The target was the microcompartments protein from Ignavibacterium: MLKQSLGIIETNSLSSAVEIAHLMVDKFEVSLANVRQLLNGYTTVFIKGELGAVQQAIDFGAGHCNEKNSLVAKSVIAMPHDELFNFIEGEKDE

The starting binder was a nanobody, numbered here sequentially along its chain: QVQLQESGGGLVQPGSSLRLSCAASGFISDADTEHWVRQAPGKGPEWVSIIIGRSGITNYATSVKGRFSISRDNPSKTLYLQMNSLRPEDSAVYYCARNPAYVGGGGGDPAGIEYRGQGTQVTVSS

Folding the sequences together gives this model.
């Protein structure tokens, strides 16, 4: 029984978001759930995995964005509601 | 250190509307993820709606989609749930909840902590 946590990085740069999405999946045991580009200029990266891996990946990805002055926020939801991933993974760019 | 207080519940007839409010106190961020959960007597918690981060992505449970609307007012730090076309099956205690976000490079890592209010009763009599 695999219970996954959700990691969230909000950036103000599409290029930073794409880069960290690749790097986090490459370096940590996490999967990309989605990348959402929004009308307010933010691009948000969603990852999933076990809590420890998600925490490490988010810290790494957020640090990377912060060095480039593109980080808006980071957060982790340790026990997301079961249906949340269906919504996140099912949504498309606007 | 974060306290949430729901309000706006009541006893209404089917088809009515209500707007729930959730006021937050303590150290909070407009990048936090916020959501509503409800619990009817004898049942487990049921997720209702979410608004994610500063980006403001929203989603709803299938049972309320099209009837309920989540919103927030960042200056007043208040979360809302507009409930239209209420049905007897919407009767429950409604709770707001918040997952902290961390802004900038300072401070601690996200821990996945969730804060939840004490709830407000909504009763829709048939």
């Amino acid at each position: 029984m695999l219970k996954q946590s959700l990691g969230i990085i909000e950036t103000n740069s599409l290029s930073s978001a794409v880069e960290i999405a690749h790097l986090m999946v490459d370096k940590f045991e996490v999967s990309l759930a989605n990348v959402r580009q929004l009308l307010n200029g933010y691009t948000t990266v969603f990852i999933k995995g076990e809590l420890g891996a998600v925490q490490q990946a988010i810290d790494f990805g957020a640090g990377h964005c912060n060095e480039k002055n593109s980080l808006v926020a980071k957060s982790v939801i340790a026990m997301p509601h079961d249906e949340l991933f269906n919504f996140i993974e099912g949504e498309k760019d606007e | 250190q974060v306290q949430l207080q729901e309000s706006g519940g009541g006893l209404v007839q089917p088809g009515s509307s209500l707007r729930l409010s959730c006021a937050a106190s303590g150290f909070i961020s407009d990048a936090d993820t916020e959501h509503w959960v409800r619990q009817a007597p004898g049942k487990g918690p049921e997720w209702v709606s979410i608004i994610i981060g500063r980006s403001g992505i929203t989603n709803y449970a299938t049972s309320v989609k099209g009837r309920f609307s989540i919103s927030r007012d960042n200056p007043s730090k208040t979360l809302y749930l507009q409930m239209n076309s209420l049905r007897p099956e919407d009767s429950a205690v409604y709770y707001c909840a918040r997952n902290p976000a961390y802004v900038g490079g300072g401070g601690g890592d996200p821990a996945g902590i969730e804060y939840r209010g004490q709830g407000t009763q909504v009763t829709v009599s048939s």

All structures and changes in binding described here were predicted by computation, not measured.

Trial 1 made the mutation Gly108→Ile in the binder's CDR3 loop, where glycine only grazed target Lys74. With isoleucine there, predicted affinity held about steady, and the starting design remained the reference, the best design so far. The new side chain found no lasting contact, so its added hydrophobic surface probably went unused.

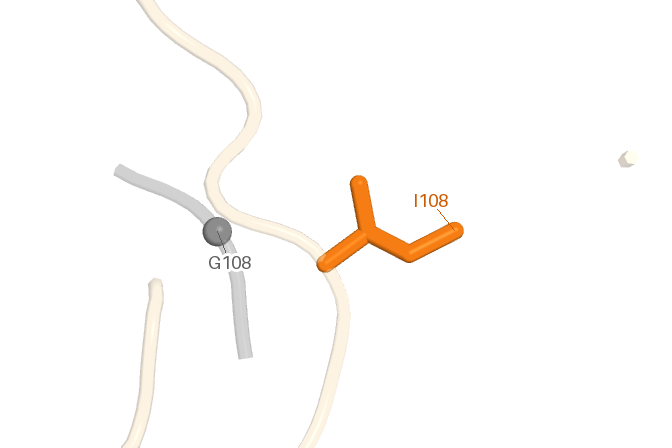
Gly108→Ile, with the old binder laid onto the new pose, the old side chain gray and the new one orange; target residues, blue in close-ups, are too distant to be drawn. Throughout, dashed lines are the polar contacts of just the one model drawn; some don't hold up in repeat predictions, and the text doesn't count them.

Trial 2 introduced Ile52→Thr in CDR2, where isoleucine rested against target Phe46. The effect on predicted binding was a large reduction. The variant could not be placed reliably on the target, so its contacts were unknown. Threonine is smaller and more polar than isoleucine, and it plausibly covered the aromatic ring too poorly.

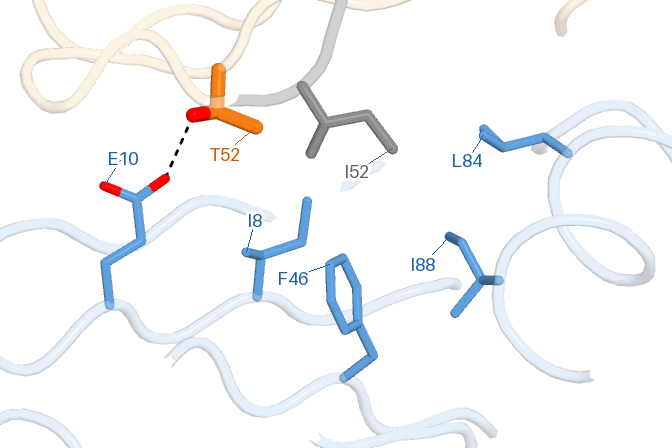
Ile52→Thr, with target Ile8, Glu10, Phe46, Leu84 and Ile88.

Trial 3 tested Thr58→Ile at a CDR2 position that lightly touched target Glu91. This binder was predicted to outbind the reference and took its place. Ile58 only brushed target Phe87. A nonpolar side chain may have suited that neighborhood, but so faint a contact did not explain the gain.

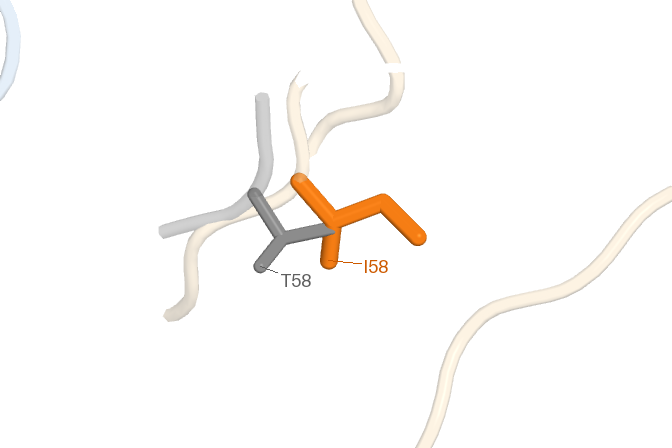
Thr58→Ile, with no target residue near enough to be drawn.

Trial 4 brought Tyr102→Arg to CDR3, where tyrosine lay against target Lys74 and shared a backbone-to-backbone hydrogen bond with it. The mutation left an about equally good binder in the prediction and was not kept. Arginine preserved both interactions, which was reasonable because backbone pairing needs no particular side chain. Elsewhere, backbone bonds appeared from binder Gly104 to target Val72 and from binder Pro110 to target Gln55, while binder Asp109 approached the like charge of target Asp59.

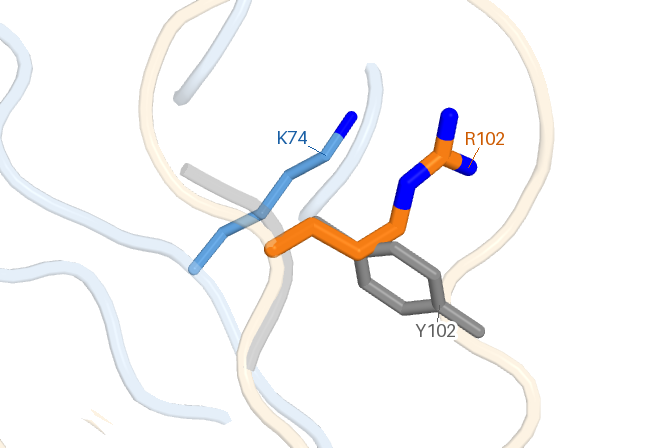
Tyr102→Arg, with target Lys74.

Trial 5 examined Val103→Leu in CDR3, where valine was in marginal contact with target Val72 and Ala73. When the binder carried leucine, its computed affinity fell. Leucine made the same light contacts, leaving no clear cause, although its longer shape may have fitted the loop less well.

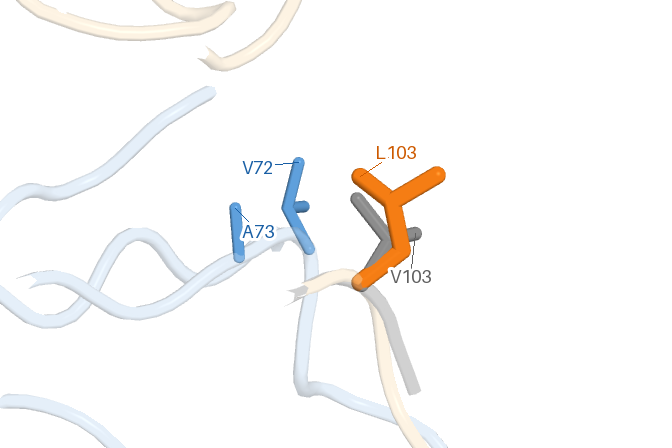
Val103→Leu, with target Val72 and Ala73.

Trial 6 combined Arg54→Met/Ser55→Met in CDR2. Both old residues hydrogen-bonded through their backbones to target Glu10; the serine also bonded to it through its side chain, and the arginine leaned on target Tyr42 and Val72. The pair improved predicted binding, and the variant became the reference.

The backbone bonds survived, Met54 kept the contact with target Val72, and Met55 settled against target Leu38 and Tyr42. The CDR3 contacts gained in trial 4 also appeared. Flexible, nonpolar methionines probably suited this largely hydrophobic patch, but neither mutation could be credited alone.

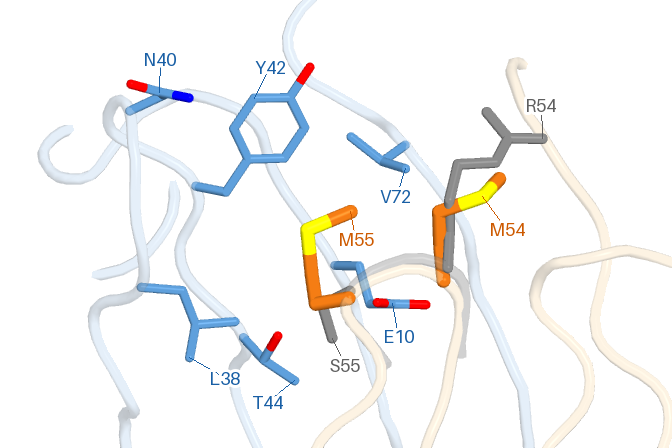
Arg54→Met/Ser55→Met, with target Glu10, Leu38, Asn40, Tyr42, Thr44 and Val72.

Trial 7 made Asn59→Tyr in CDR2, where asparagine sat against target Phe87. The tyrosine variant outbound the reference in the model and was carried forward. Tyr59 retained that contact and also reached target Ile88 and Glu91. Its broad ring likely covered a nonpolar helix surface that the short, polar asparagine could not span.

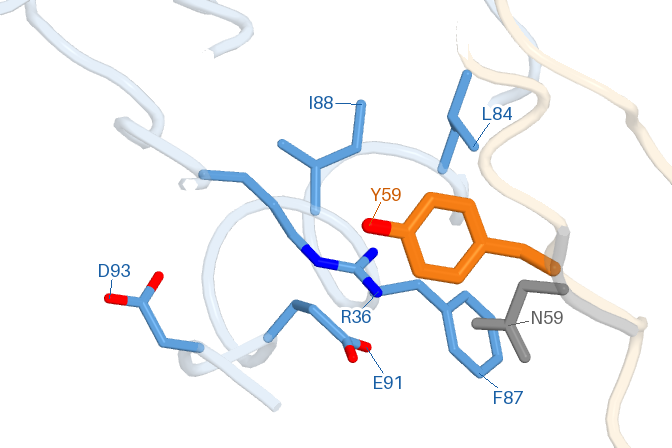
Asn59→Tyr, with target Arg36, Leu84, Phe87, Ile88, Glu91 and Asp93.

Trial 8 repeated Gly108→Ile on the updated reference, whose glycine still skimmed target Lys74. The result was a binder of much the same predicted strength, and the reference stood. Isoleucine barely reached that lysine either, so it presumably buried too little surface to matter.

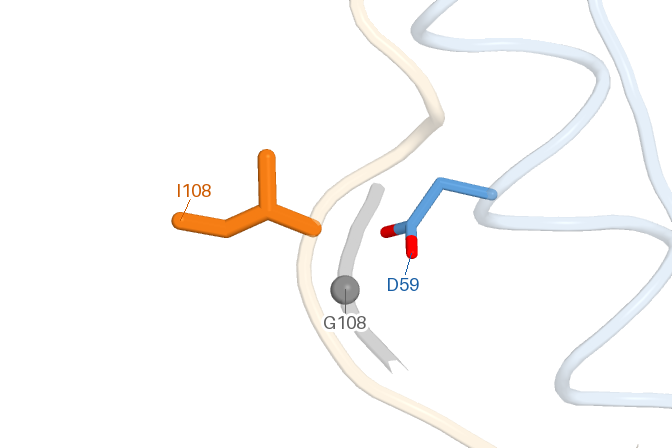
Gly108→Ile, with target Asp59 and the old binder laid onto the new pose.

Trial 9 applied Met55→Ser/Tyr59→Asn, restoring two starting residues. Met55 had covered target Leu38 and Tyr42, and Tyr59 had covered target Phe87, Ile88 and Glu91. With both reverted, predicted affinity dropped.

Ser55 kept the methionine's packing partners and added hydrogen bonds to target Glu10 and Asn40. However, Asn59 reached only target Phe87, and binder Ile57 lost contact with target Thr44. Given trial 7, removing the tyrosine could have accounted for the decline, so the separate value of Met55 remained unsettled.

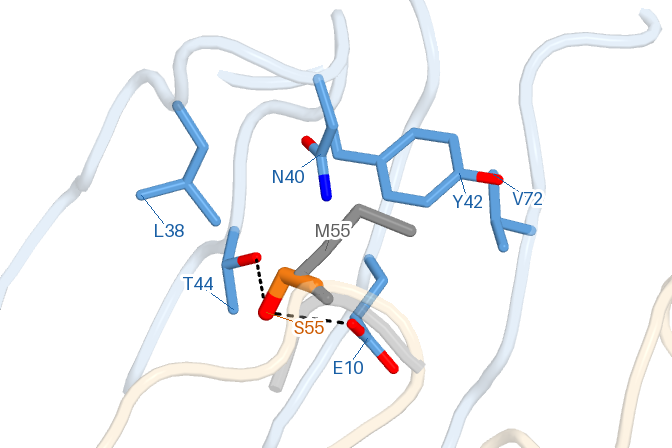
Met55→Ser, with target Glu10, Leu38, Asn40, Tyr42, Thr44 and Val72.

Trial 10 placed Ala111→His in CDR3, where alanine brushed target Gln55 and Ala78. This did essentially nothing to predicted binding, and alanine stayed. Histidine added target Leu51 to those neighbors, but all the contacts remained faint, suggesting that the ring found no snug site.

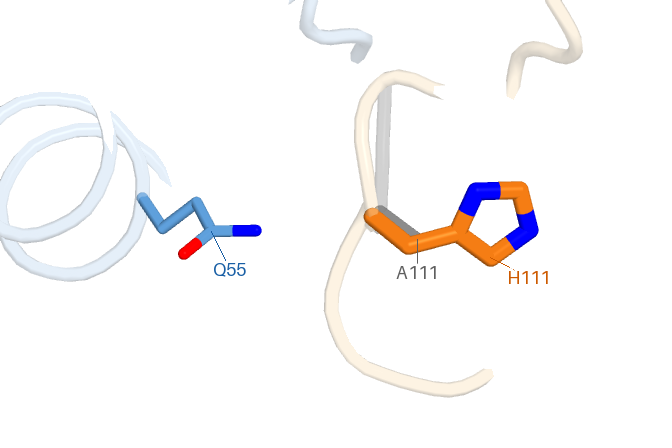
Ala111→His, with target Gln55.

Trial 11 tested Val103→Ser, replacing the valine that grazed target Val72 and Ala73. The serine variant roughly matched the reference in predicted binding and was not adopted. Serine lightly touched the same residues and target Leu71.

The loop's contacts changed around it. Binder Gly104 and Gly105 lost their backbone bonds to target Val72 and Asn66, respectively, and binder Pro110 left target Ser75, while binder Gly106 gained a backbone bond to target Lys74. The loop apparently could trade some contacts at little cost.

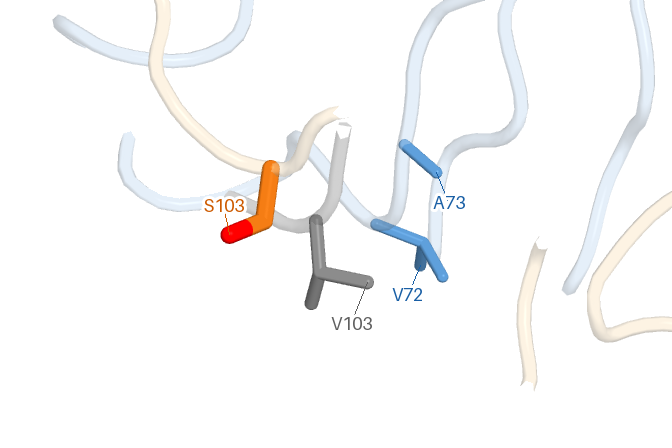
Val103→Ser, with target Val72 and Ala73.

Trial 12 put Val103→Trp at the same position beside target Val72 and Ala73. It left a far weaker binder in the prediction. The binding pose shifted, and tryptophan only skimmed target Leu71 and Lys74. Binder Gly104 and Gly105 lost their backbone bonds, and Thr33 in CDR1 came away from target Ile77. Taken with leucine and serine, this suggested a size limit: a residue can make little contact and still have little room to grow.

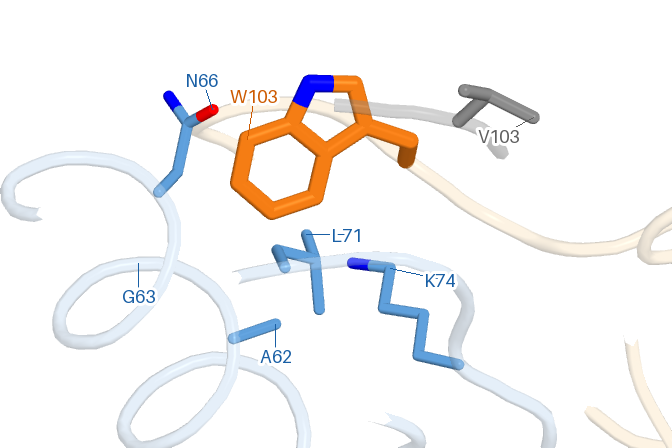
Val103→Trp, with target Ala62, Gly63, Asn66, Leu71 and Lys74, and the old binder laid onto the new pose.

Trial 13 paired Met54→Phe/Asn99→Tyr. In CDR2, Met54 touched target Val72 and bonded through its backbone to target Glu10; in CDR3, Asn99 rested on target Ile77. With both aromatic residues present, modelled affinity fell. Each kept its predecessor's contacts, and binder Met55 reached target Val72, but binder Thr33 lost target Ile77. The rings may have crowded their neighbors without finding new partners, although the loss could not be assigned to either one.

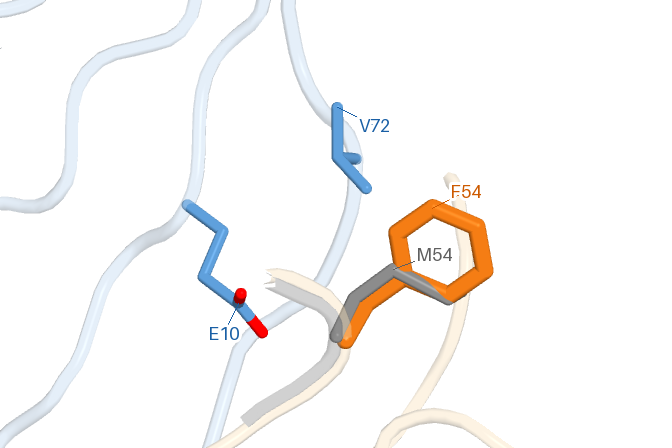
Met54→Phe, with target Glu10 and Val72.

Trial 14 introduced Gly104→Phe in CDR3, where glycine paired backbone to backbone with target Val72. Relative to the reference, this sharply reduced predicted binding. Phenylalanine lay against target Asn66 instead, and the backbone bonds from binder Gly105 to target Asn66 and from binder Pro110 to target Gln55 disappeared. Binder Asp109 also moved away from target Asp59, but any relief of repulsion was evidently insufficient. Since trial 11 had lost the Val72 bond harmlessly, the likelier cause was a wider distortion of the loop by the bulky ring.

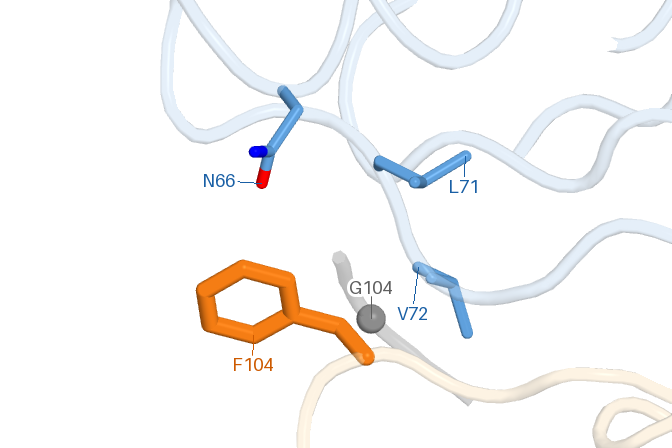
Gly104→Phe, with target Asn66, Leu71 and Val72.

Trial 15 made Tyr59→Phe, removing the hydroxyl from the binder residue that covered target Phe87, Ile88 and Glu91. This binder was predicted to perform about as well as the reference, which kept its tyrosine. Phenylalanine held on to target Phe87 and Ile88 but not Glu91. The benefit at this position therefore seemed to come mainly from the ring.

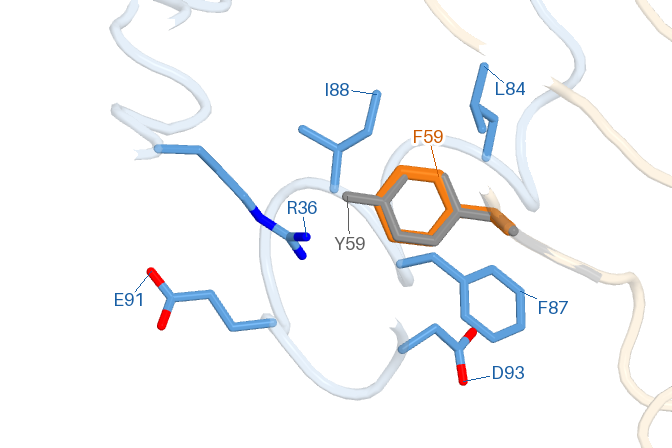
Tyr59→Phe, with target Arg36, Leu84, Phe87, Ile88, Glu91 and Asp93.

Trial 16 examined Gly105→Leu in CDR3, where the glycine backbone bonded to target Asn66. The mutation yielded a weaker predicted binder. Leucine gave up that bond and met target Met79, while binder Pro110 lifted off target Lys74 and Ser75, and binder Asp109 drew away from target Asp59. Glycine allows backbone angles that other residues disfavor, so replacing it may have redirected the loop.

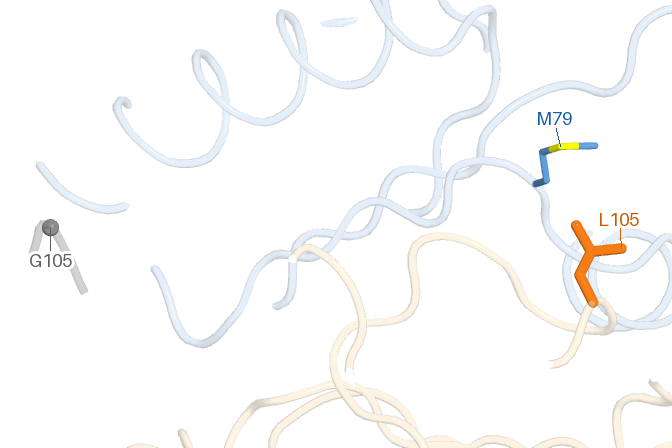
Gly105→Leu, with target Met79.

Trial 17 tested Gly108→Asp at the CDR3 position that grazed target Lys74. With aspartate in place, computed affinity stayed about level, and the reference was unchanged. The acid formed no salt bridge with the lysine and only brushed target Asp59, while binder Gly104 lost its bond to target Val72. Like isoleucine, aspartate probably sat too far out to matter.

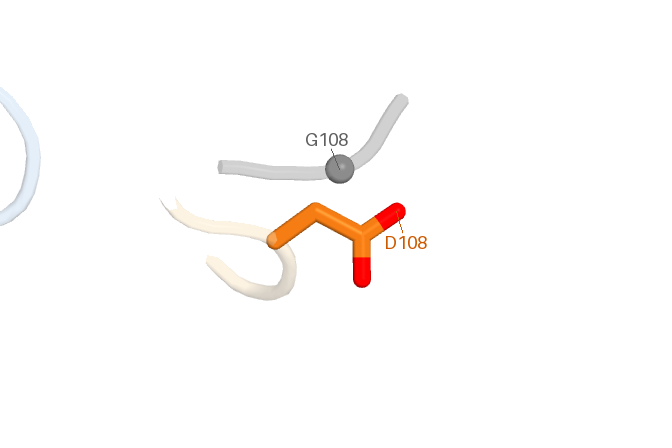
Gly108→Asp, with no target residue near enough to be drawn.

Trial 18 brought Gly112→Leu to CDR3, where glycine shared a backbone-to-backbone bond with target Ala78. It made essentially no difference to predicted binding and was set aside. Leucine exchanged that bond for contact with target Leu51 and Val76, while binder Pro110 lost its hold on target Gln55 and Val76. The new hydrophobic packing may simply have offset what it displaced.

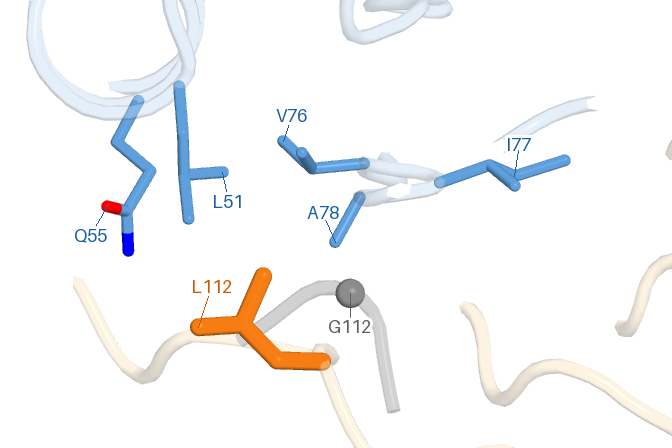
Gly112→Leu, with target Leu51, Gln55, Val76, Ile77 and Ala78.

Trial 19 made Gly112→Ser, again replacing the glycine bonded to target Ala78. This variant was about on a par with the reference in the prediction and was not retained. Serine rested against that alanine without the backbone bond, and binder Pro110 lost its bond to target Gln55. Neither bond appeared indispensable.

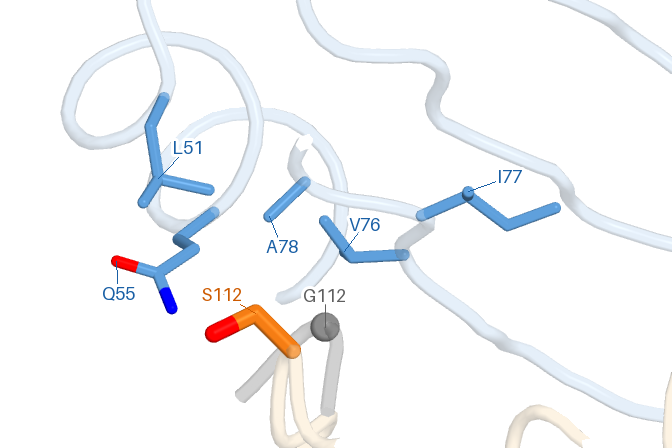
Gly112→Ser, with target Leu51, Gln55, Val76, Ile77 and Ala78.

The best design overall was the reference established in trial 7, carrying Arg54→Met/Ser55→Met/Thr58→Ile/Asn59→Tyr. All these mutations lay in CDR2, and the design was predicted to bind far better than the start.

Its sequence was: QVQLQESGGGLVQPGSSLRLSCAASGFISDADTEHWVRQAPGKGPEWVSIIIGMMGIIYYATSVKGRFSISRDNPSKTLYLQMNSLRPEDSAVYYCARNPAYVGGGGGDPAGIEYRGQGTQVTVSS

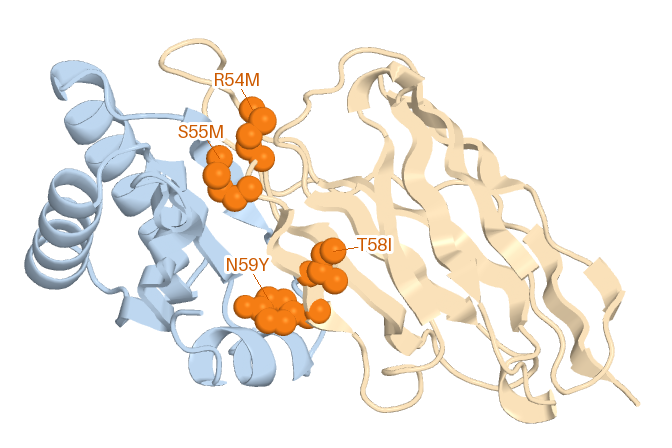
The whole final complex, with the target pale blue, the binder pale orange and the side chains that differ from the start as orange spheres.

Against this target, the predictions favored a hydrophobic CDR2. Binder Ile52 lay on target Ile8 and Phe46, and Ile57 on target Arg36, Leu38, Thr44 and Phe46. Methionines at binder positions 54 and 55, favored as a pair, covered target Val72, Leu38 and Tyr42 while their backbones bonded to target Glu10. Binder position 59 did best with an aromatic ring, tyrosine or phenylalanine, over target Phe87 and Ile88, and position 58 preferred isoleucine to threonine for unclear reasons. Binder Thr33, His35, Trp47 and Ile50 extended the interface across target Ile77, His81, Leu84 and Phe87, but were never varied.

In CDR3, which met the target largely through backbone bonds and Pro110, the predictions favored keeping a small residue at position 103 and glycines at 104 and 105. Binder positions 102, 108, 111 and 112 accepted the replacements tried without clear benefit. The changes to avoid were a smaller, polar residue at 52, added bulk at 103 through 105, and aromatic rings introduced together at 54 and 99.